The starting design was a 118-residue nanobody against the cobalamin biosynthesis protein CbiX from Pseudomonadota.

Target sequence: MKGILLFGHGARNPAWALPFERIRQAILATDAAALVEPGFLELMRPTFAEGIDTLVGQGATEIVVVPIFVAGGGHVNKDLPPLADQAMTRHAGLIIRLAPPVGEAAPVLAAMADYALNVVPFE

Starting nanobody: QLQLVESGGGLVQAGGSLRLSCTASGSTRNMGWFRQGPGKEREFVASISEDGSDTYYADSVKGRFTISRDNAKNTLYLQMNSLKSEDTAVYYCAANDWDPDFTLKQHWGKGTRVTVSS

Co-folded model of the target and the binder:
Amino acid sequence: MKGILLFGHGARNPAWALPFERIRQAILATDAAALVEPGFLELMRPTFAEGIDTLVGQGATEIVVVPIFVAGGGHVNKDLPPLADQAMTRHAGLIIRLAPPVGEAAPVLAAMADYALNVVPFE
Amino acid sequence: QLQLVESGGGLVQAGGSLRLSCTASGSTRNMGWFRQGPGKEREFVASISEDGSDTYYADSVKGRFTISRDNAKNTLYLQMNSLKSEDTAVYYCAANDWDPDFTLKQHWGKGTRVTVSS
């Protein structure tokens, strides 16, 4: 069973989690049986490890980590691989795949460009 | 392909001790021990970070088992003290490694049998 972990940095302001829940609900609207959880590096629950544990508890044997970041670098390159390594060592047979950050995906870049063009002030 | 070879299993009386070893054919990321008792699913025992700085234990073994590693020898250890009959299992060494395409997978040894008699 495949799971999706939506990875974010986290913030003290709980409103920063709202886009993650909206993405999760959009996925479930497309596939109601999908296994999808958020996981944060710091400052917010669930942590990355808690998100992985929840997905495994739901039956996931392979998890794709989707970093909700504009670009790689920093936290994605430095912090994510050790987090995945640590989370996997507690779950026999688990496979974790790291997807590129969403901001590197062509469909996402196209949507960002379209948004930027259409937000130009009127009147 | 990363190879893992466990050793040190055997028959021991309850209250006794054993030390398991696992030698890897190359460097690894995080490593750990799992075990599978008769008729049970494989369960987590202990893990240790790549540099040895962080260790984690299942509640059932805390205070009795100690995980350690010697990276110069590519070797993982499990010191098992105060052994109980419920510790009877095949013990497996596991090591994480990255495949191409950013996929993290576990590599497994063949296991070493520990039998604790009462």

All structures were computed, and every binding outcome was a prediction from the modelled interface, not a measurement. Numbering runs sequentially along each chain and follows no antibody scheme.

The binder sat across a target helix, the following loop and a strand. Its Asn30, Tyr56 and Asn96 hydrogen-bonded to the helix at Asp85 and Gln86, while its Glu50 lay near the like charge of Asp85. Binder Phe34, Phe44, Gln106 and Trp108 met the loop, and residues 102 to 105 ran alongside the strand.

## Candidate 1

Isoleucine went in place of binder Leu104, which touched target Ala84, Asp85 and Met88 and shared a backbone hydrogen bond with Ile96. Carrying this mutation, the binder was predicted to be greatly impaired in binding relative to the start, which remained the working design. No reliable pose emerged. Branching next to the backbone may have fitted poorly in this setting.

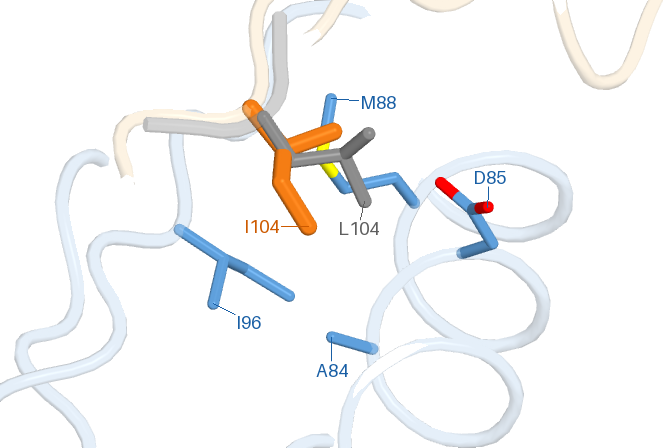
Isoleucine (orange) in place of Leu104 (gray), with target Ala84, Asp85, Met88 and Ile96 in blue. The close-ups each come from a single predicted structure, whose polar contacts are dashed; a bond that most other predictions lack is treated as absent in the text.

## Candidate 2

Lysine went in place of binder Phe102, whose backbone hydrogen-bonded to that of target Leu98. The variant's predicted grip was tighter than before, and it became the working design. Lysine kept the same bond and added nothing, so the contacts did not explain the gain.

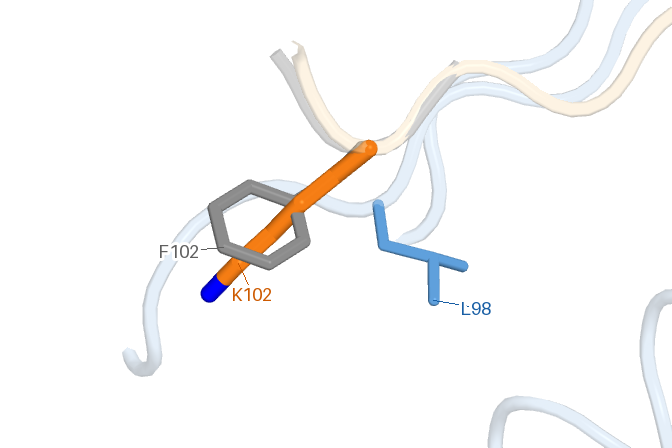
Lysine in place of Phe102, beside target Leu98.

## Candidate 3

The binder received phenylalanine in place of Tyr56, proline in place of Thr103 and phenylalanine in place of Leu104. Tyr56 had hydrogen-bonded to target Gln86 and Thr103 to target Arg97, while Leu104 bridged helix and strand. Modelling suggested that the set severely hindered recognition, and it was dropped. The binder could not be placed with confidence. Lost hydroxyls, a constrained backbone or crowding at 104 could each have contributed.

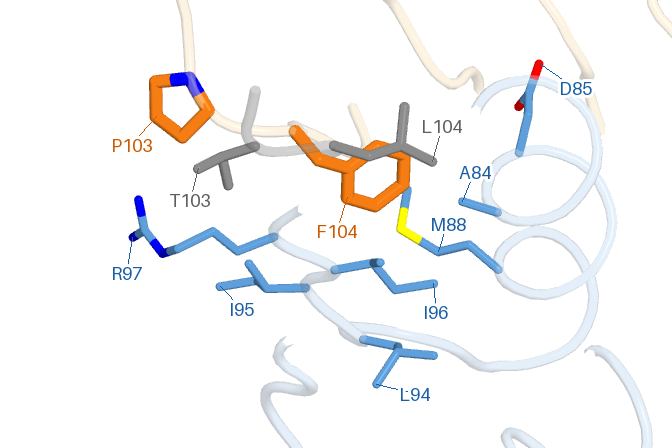
Phenylalanine at 104 and proline at 103, laid onto the earlier pose near target Met88, Ile96 and Arg97.

## Candidate 4

This candidate had serine in place of Asn30, leucine in place of Asn96 and arginine in place of Gln106. Both asparagines had hydrogen-bonded to target Asp85, and the glutamine to the backbone of target His91 and Gly93. The predicted outcome was a large loss of affinity, and the working design stood. The pose was uncertain. Disrupted hydrogen bonding was a plausible cause, though no single mutation could be blamed.

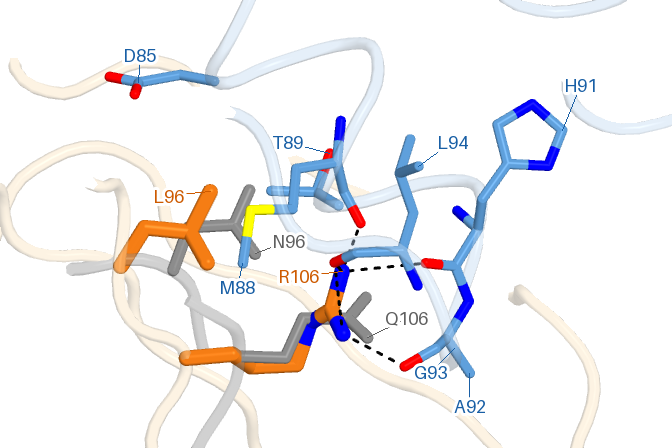
Arginine at 106 and leucine at 96, with target Asp85, Met88, His91 and Gly93.

## Candidate 5

Isoleucine again went in place of Leu104, the neighbour of target Ala84, Asp85 and Met88, now in a binder carrying Lys102. It was a weaker predicted hit than the working design and was not kept. Isoleucine held the backbone bond and touched target Met88 and Ile96, but left Ala84 and Asp85. Target Asp85 gained a salt bridge to binder Arg29 and a hydrogen bond to Trp98, and was no longer near Glu50. These gains apparently did not offset the lost helix contact.

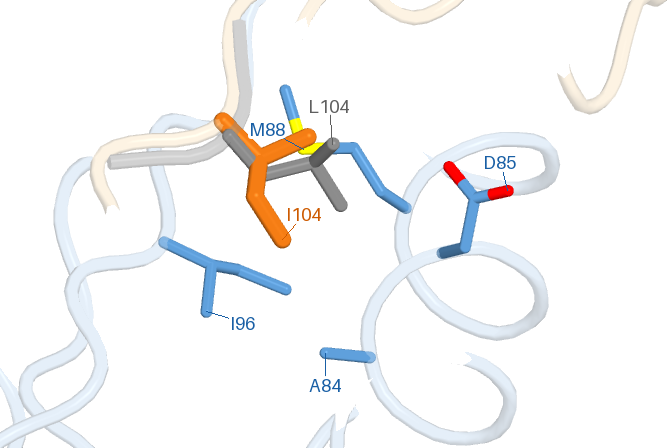
Isoleucine in place of Leu104, among target Ala84, Asp85, Met88 and Ile96.

## Candidate 6

Methionine went in place of binder Leu104, between the target helix and Ile96. For predicted binding the mutation was detrimental, and leucine stayed. The model gave no dependable contacts, but a flexible, unbranched chain may have filled the space less snugly.

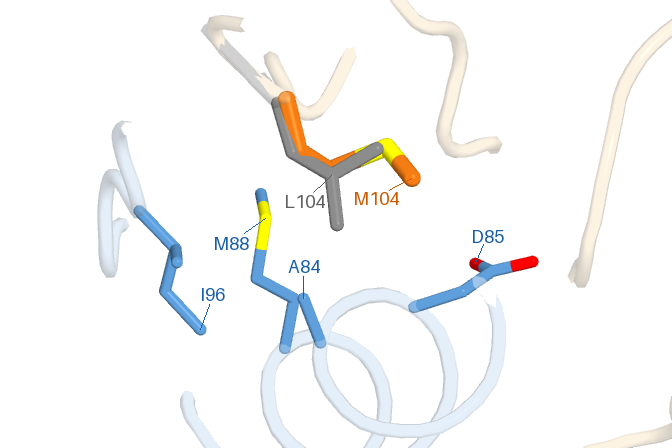
Methionine in place of Leu104, with target Ala84, Asp85, Met88 and Ile96.

## Candidate 7

Tyrosine went in place of binder Thr103, a hydrogen-bond partner of target Arg97. With it, computed binding was greatly impaired relative to the working design, which was retained. No convincing pose was found. The ring may have been too large to lie beside the target strand.

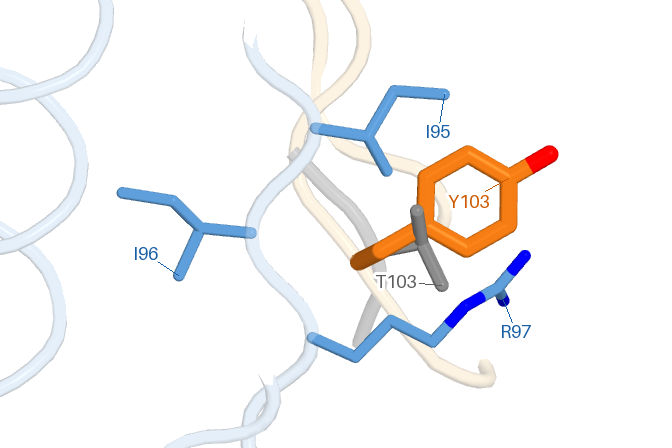
Tyrosine in place of Thr103, alongside target Ile95, Ile96 and Arg97.

## Candidate 8

Tyrosine went in place of binder Gln106, which hydrogen-bonded to the backbone of target His91 and Gly93. The modelled grip was far looser than before, so glutamine stayed. The placement was unresolved. A rigid ring probably could not reach the loop backbone as the slender amide had.

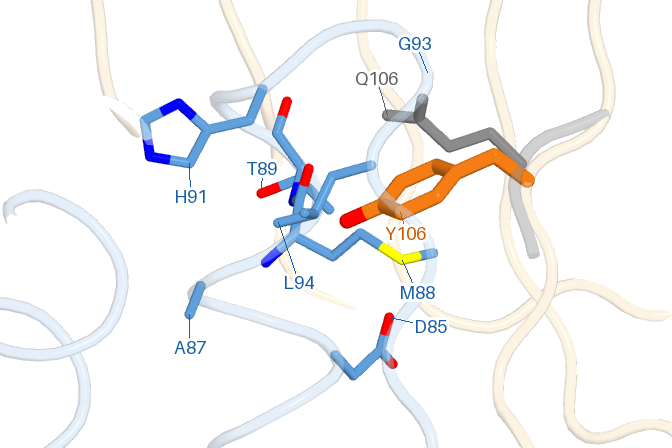
Tyrosine in place of Gln106, laid onto the earlier pose near target Met88, His91 and Gly93.

## Candidate 9

The only mutation was serine in place of binder Asn30, which touched target Asp85 and Thr89 and made a backbone hydrogen bond to Asp85. Modelling suggested that it greatly enhanced recognition, and this became the working design.

Serine kept the backbone bond and added a side-chain bond to Asp85. Binder Phe44 and Ser47 gained contact with target Thr89, and binder Glu50 no longer lay close to Asp85. The short hydroxyl side chain probably suited the carboxylate and let the helix settle closer. This pointed to the other mutations as the likelier trouble in candidate 4.

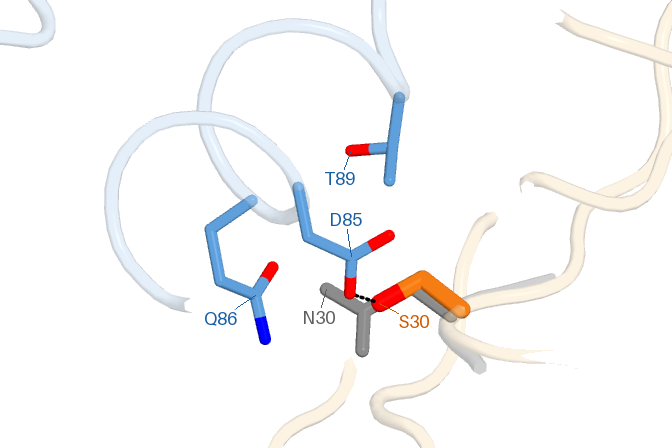
Serine in place of Asn30, with target Asp85, Gln86 and Thr89.

## Candidate 10

The binder took lysine in place of Asp97, tryptophan in place of Lys102 and isoleucine in place of Leu104. Asp97 had no lasting target contact, Lys102 paired with the backbone of target Leu98, and Leu104 met target Ala84, Asp85, Met88 and Ile96. The predicted outcome was a gain of affinity, and all three mutations entered the working design.

Both backbone bonds to the strand survived. Trp102 also rested against target Leu98, Ile104 touched target Asp85, Met88 and Ile96, and Lys97 found no stable partner. Extra hydrophobic contact or a less negative binder may have helped, but neither was isolated. Isoleucine, unfavorable alone in earlier designs, either fitted better here or had its cost outweighed.

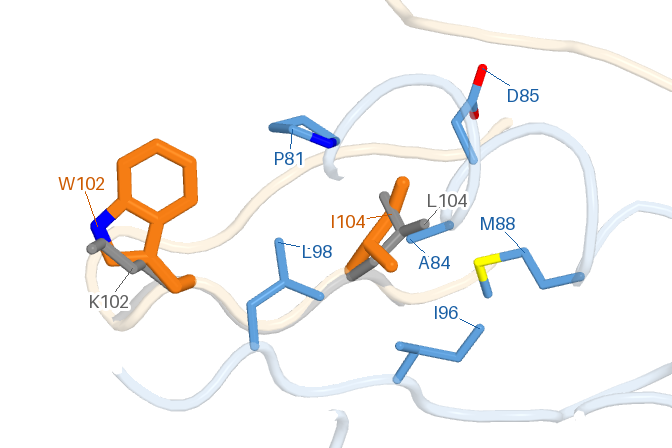
Isoleucine at 104 and tryptophan at 102, with target Asp85, Met88, Ile96 and Leu98.

## Candidate 11

Phenylalanine went in place of binder Thr103, which by now only grazed target Ile95, Ile96 and Arg97. This was a much weaker predicted hit than the working design and was set aside. As with tyrosine, no trustworthy pose resulted, suggesting that the position accommodated aromatic rings poorly despite its light contact.

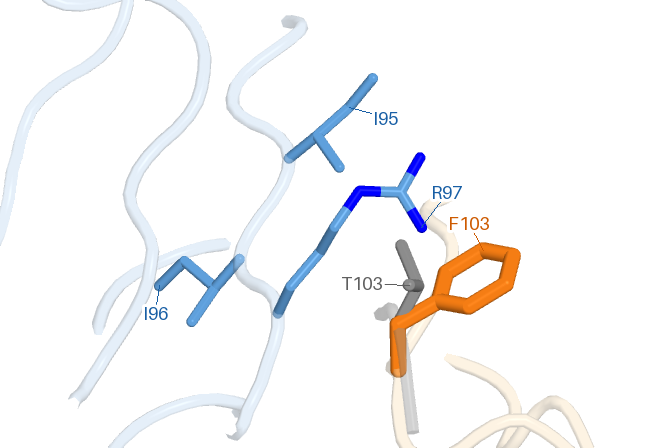
Phenylalanine in place of Thr103, beside target Ile95, Ile96 and Arg97.

## Candidate 12

This candidate carried isoleucine in place of Ser47, asparagine in place of Tyr56 and aspartate in place of Asn96. Ser47 had hydrogen-bonded to target Thr89, Tyr56 touched target Gln86, and Asn96 bonded to target Asp85 while touching Met88. For predicted binding the combination was highly detrimental, and it was not kept. The pose was undetermined. Repulsion between the new aspartate and Asp85 was plausible, but could not be separated from the other changes.

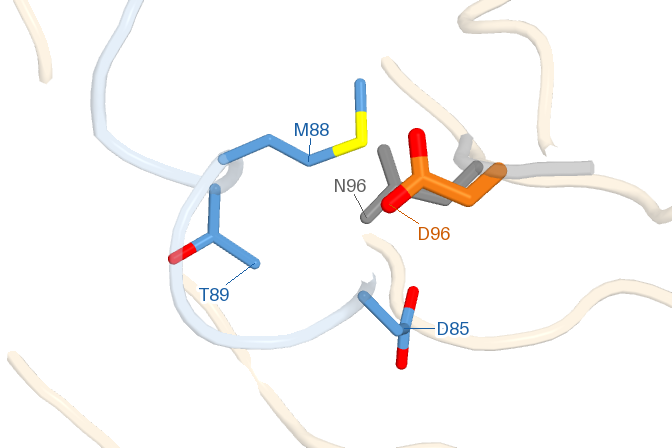
Aspartate in place of Asn96, laid onto the earlier pose near target Asp85, Met88 and Thr89.

## Candidate 13

Asparagine went in place of binder Arg29, which leaned on target Asp85. Carrying it, the binder was essentially unchanged in predicted binding, and the working design kept arginine. Asparagine only brushed Asp85, so the original contact probably contributed little.

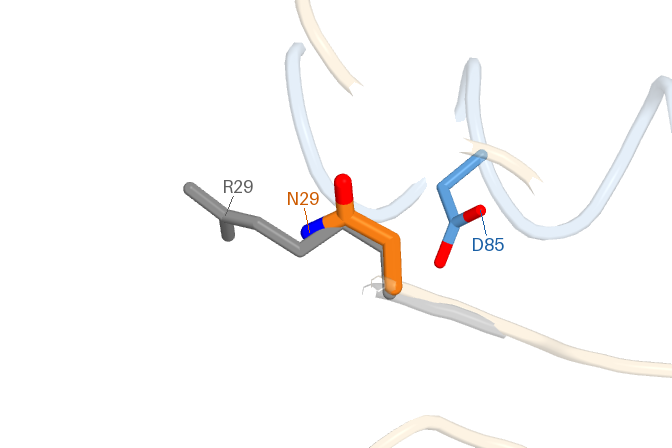
Asparagine in place of Arg29, near target Asp85.

## Candidate 14

The mutations were leucine in place of Asn96, glycine in place of Trp102 and leucine in place of Ile104. Asn96 had hydrogen-bonded to target Asp85, Trp102 lay against target Leu98, and Ile104 touched target Asp85, Met88 and Ile96. The computed grip was far looser than before, and the working design stood.

Leu96 touched target Asp85, Met88 and Thr89 without hydrogen bonds, and Gly102 kept only its backbone bond. Leu104 regained target Ala84, binder Gln106 added bonds to the backbone of target Met88 and His91, and binder Lys105 lost target Ile95. The missing amide and ring probably outweighed the gains, though their shares were unknown.

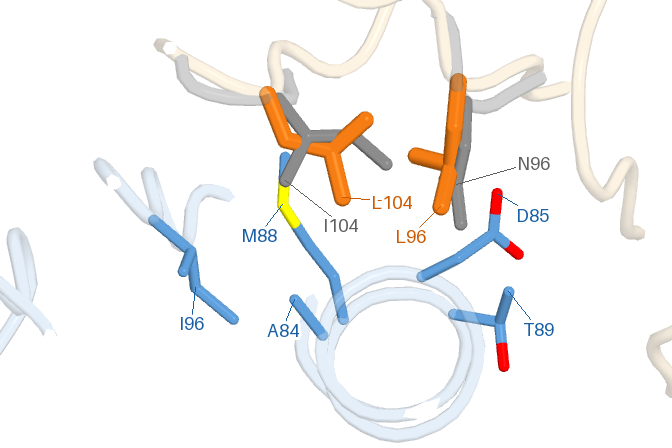
Leucines in place of Ile104 and Asn96, with target Ala84, Asp85, Met88, Thr89 and Ile96.

## Candidate 15

Arginine alone went in place of binder Gln106, then hydrogen-bonded to the backbone of target Gly93. Modelling suggested that it strongly hindered recognition, and it was dropped. No secure placement emerged. Although arginine can donate hydrogen bonds, its length or charge may not have suited the loop.

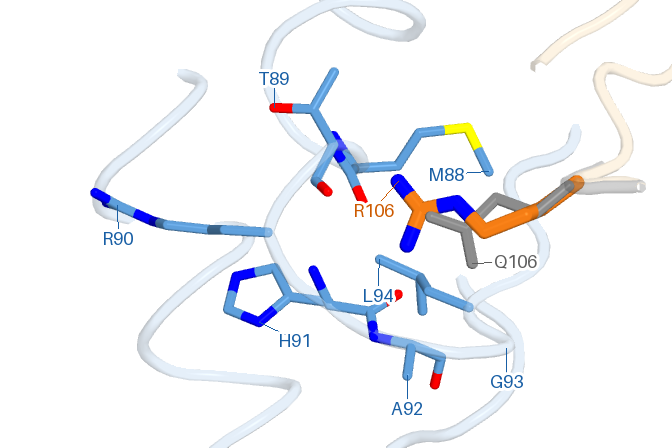
Arginine in place of Gln106, laid onto the earlier pose near target Met88, His91 and Gly93.

## Candidate 16

Methionine went in place of binder Gln106, the partner of target Gly93. The predicted outcome was a large loss of affinity, and glutamine was retained. The pose was unreliable. Methionine is close to glutamine in size but lacks its amide, so together with tyrosine and arginine it suggested that both shape and hydrogen bonding mattered.

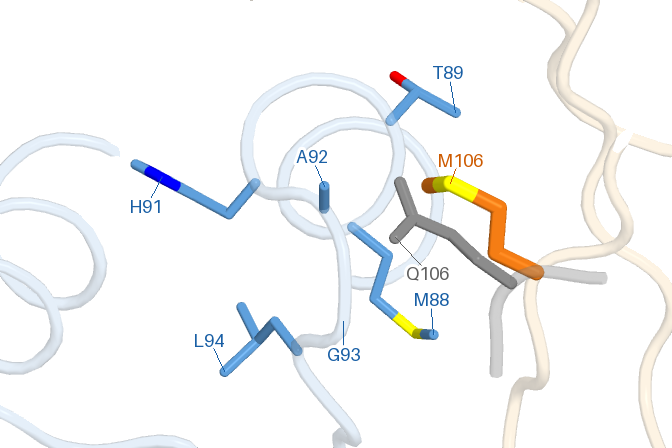
Methionine in place of Gln106, with target Met88, His91 and Gly93.

## The resulting design

Candidate 10 ranked best overall, with predicted binding far better than the start. It carried serine in place of Asn30, lysine in place of Asp97, tryptophan in place of Phe102 and isoleucine in place of Leu104.

Final nanobody: QLQLVESGGGLVQAGGSLRLSCTASGSTRSMGWFRQGPGKEREFVASISEDGSDTYYADSVKGRFTISRDNAKNTLYLQMNSLKSEDTAVYYCAANKWDPDWTIKQHWGKGTRVTVSS

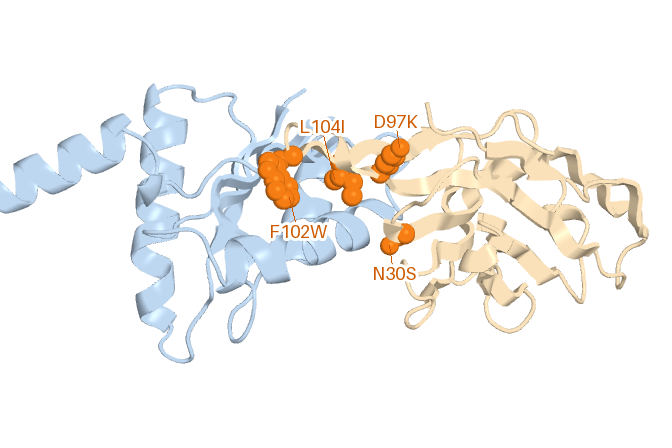
The final complex, with the target pale blue, the binder pale orange and side chains that differ from the start as orange spheres.

At the target helix, the predictions favored small, neutral hydrogen-bond partners for Asp85: serine at binder position 30 and, on evidence from combined mutations only, asparagine at 96. Along the target strand, they favored backbone pairing through binder positions 102 and 104, with threonine between them. The best design had tryptophan at 102 and a branched aliphatic residue at 104, where leucine beat isoleucine whenever they were compared alone. At the target loop, they favored glutamine at binder position 106. Binder Phe34, Phe44, Trp98 and Trp108 supplied aromatic contacts in the confidently modelled final interface, but were never varied.

The predictions argued against aromatic rings at 103, methionine at 104, and tyrosine, arginine or methionine at 106. Less directly, they also disfavored an acidic or purely hydrophobic side chain at 96.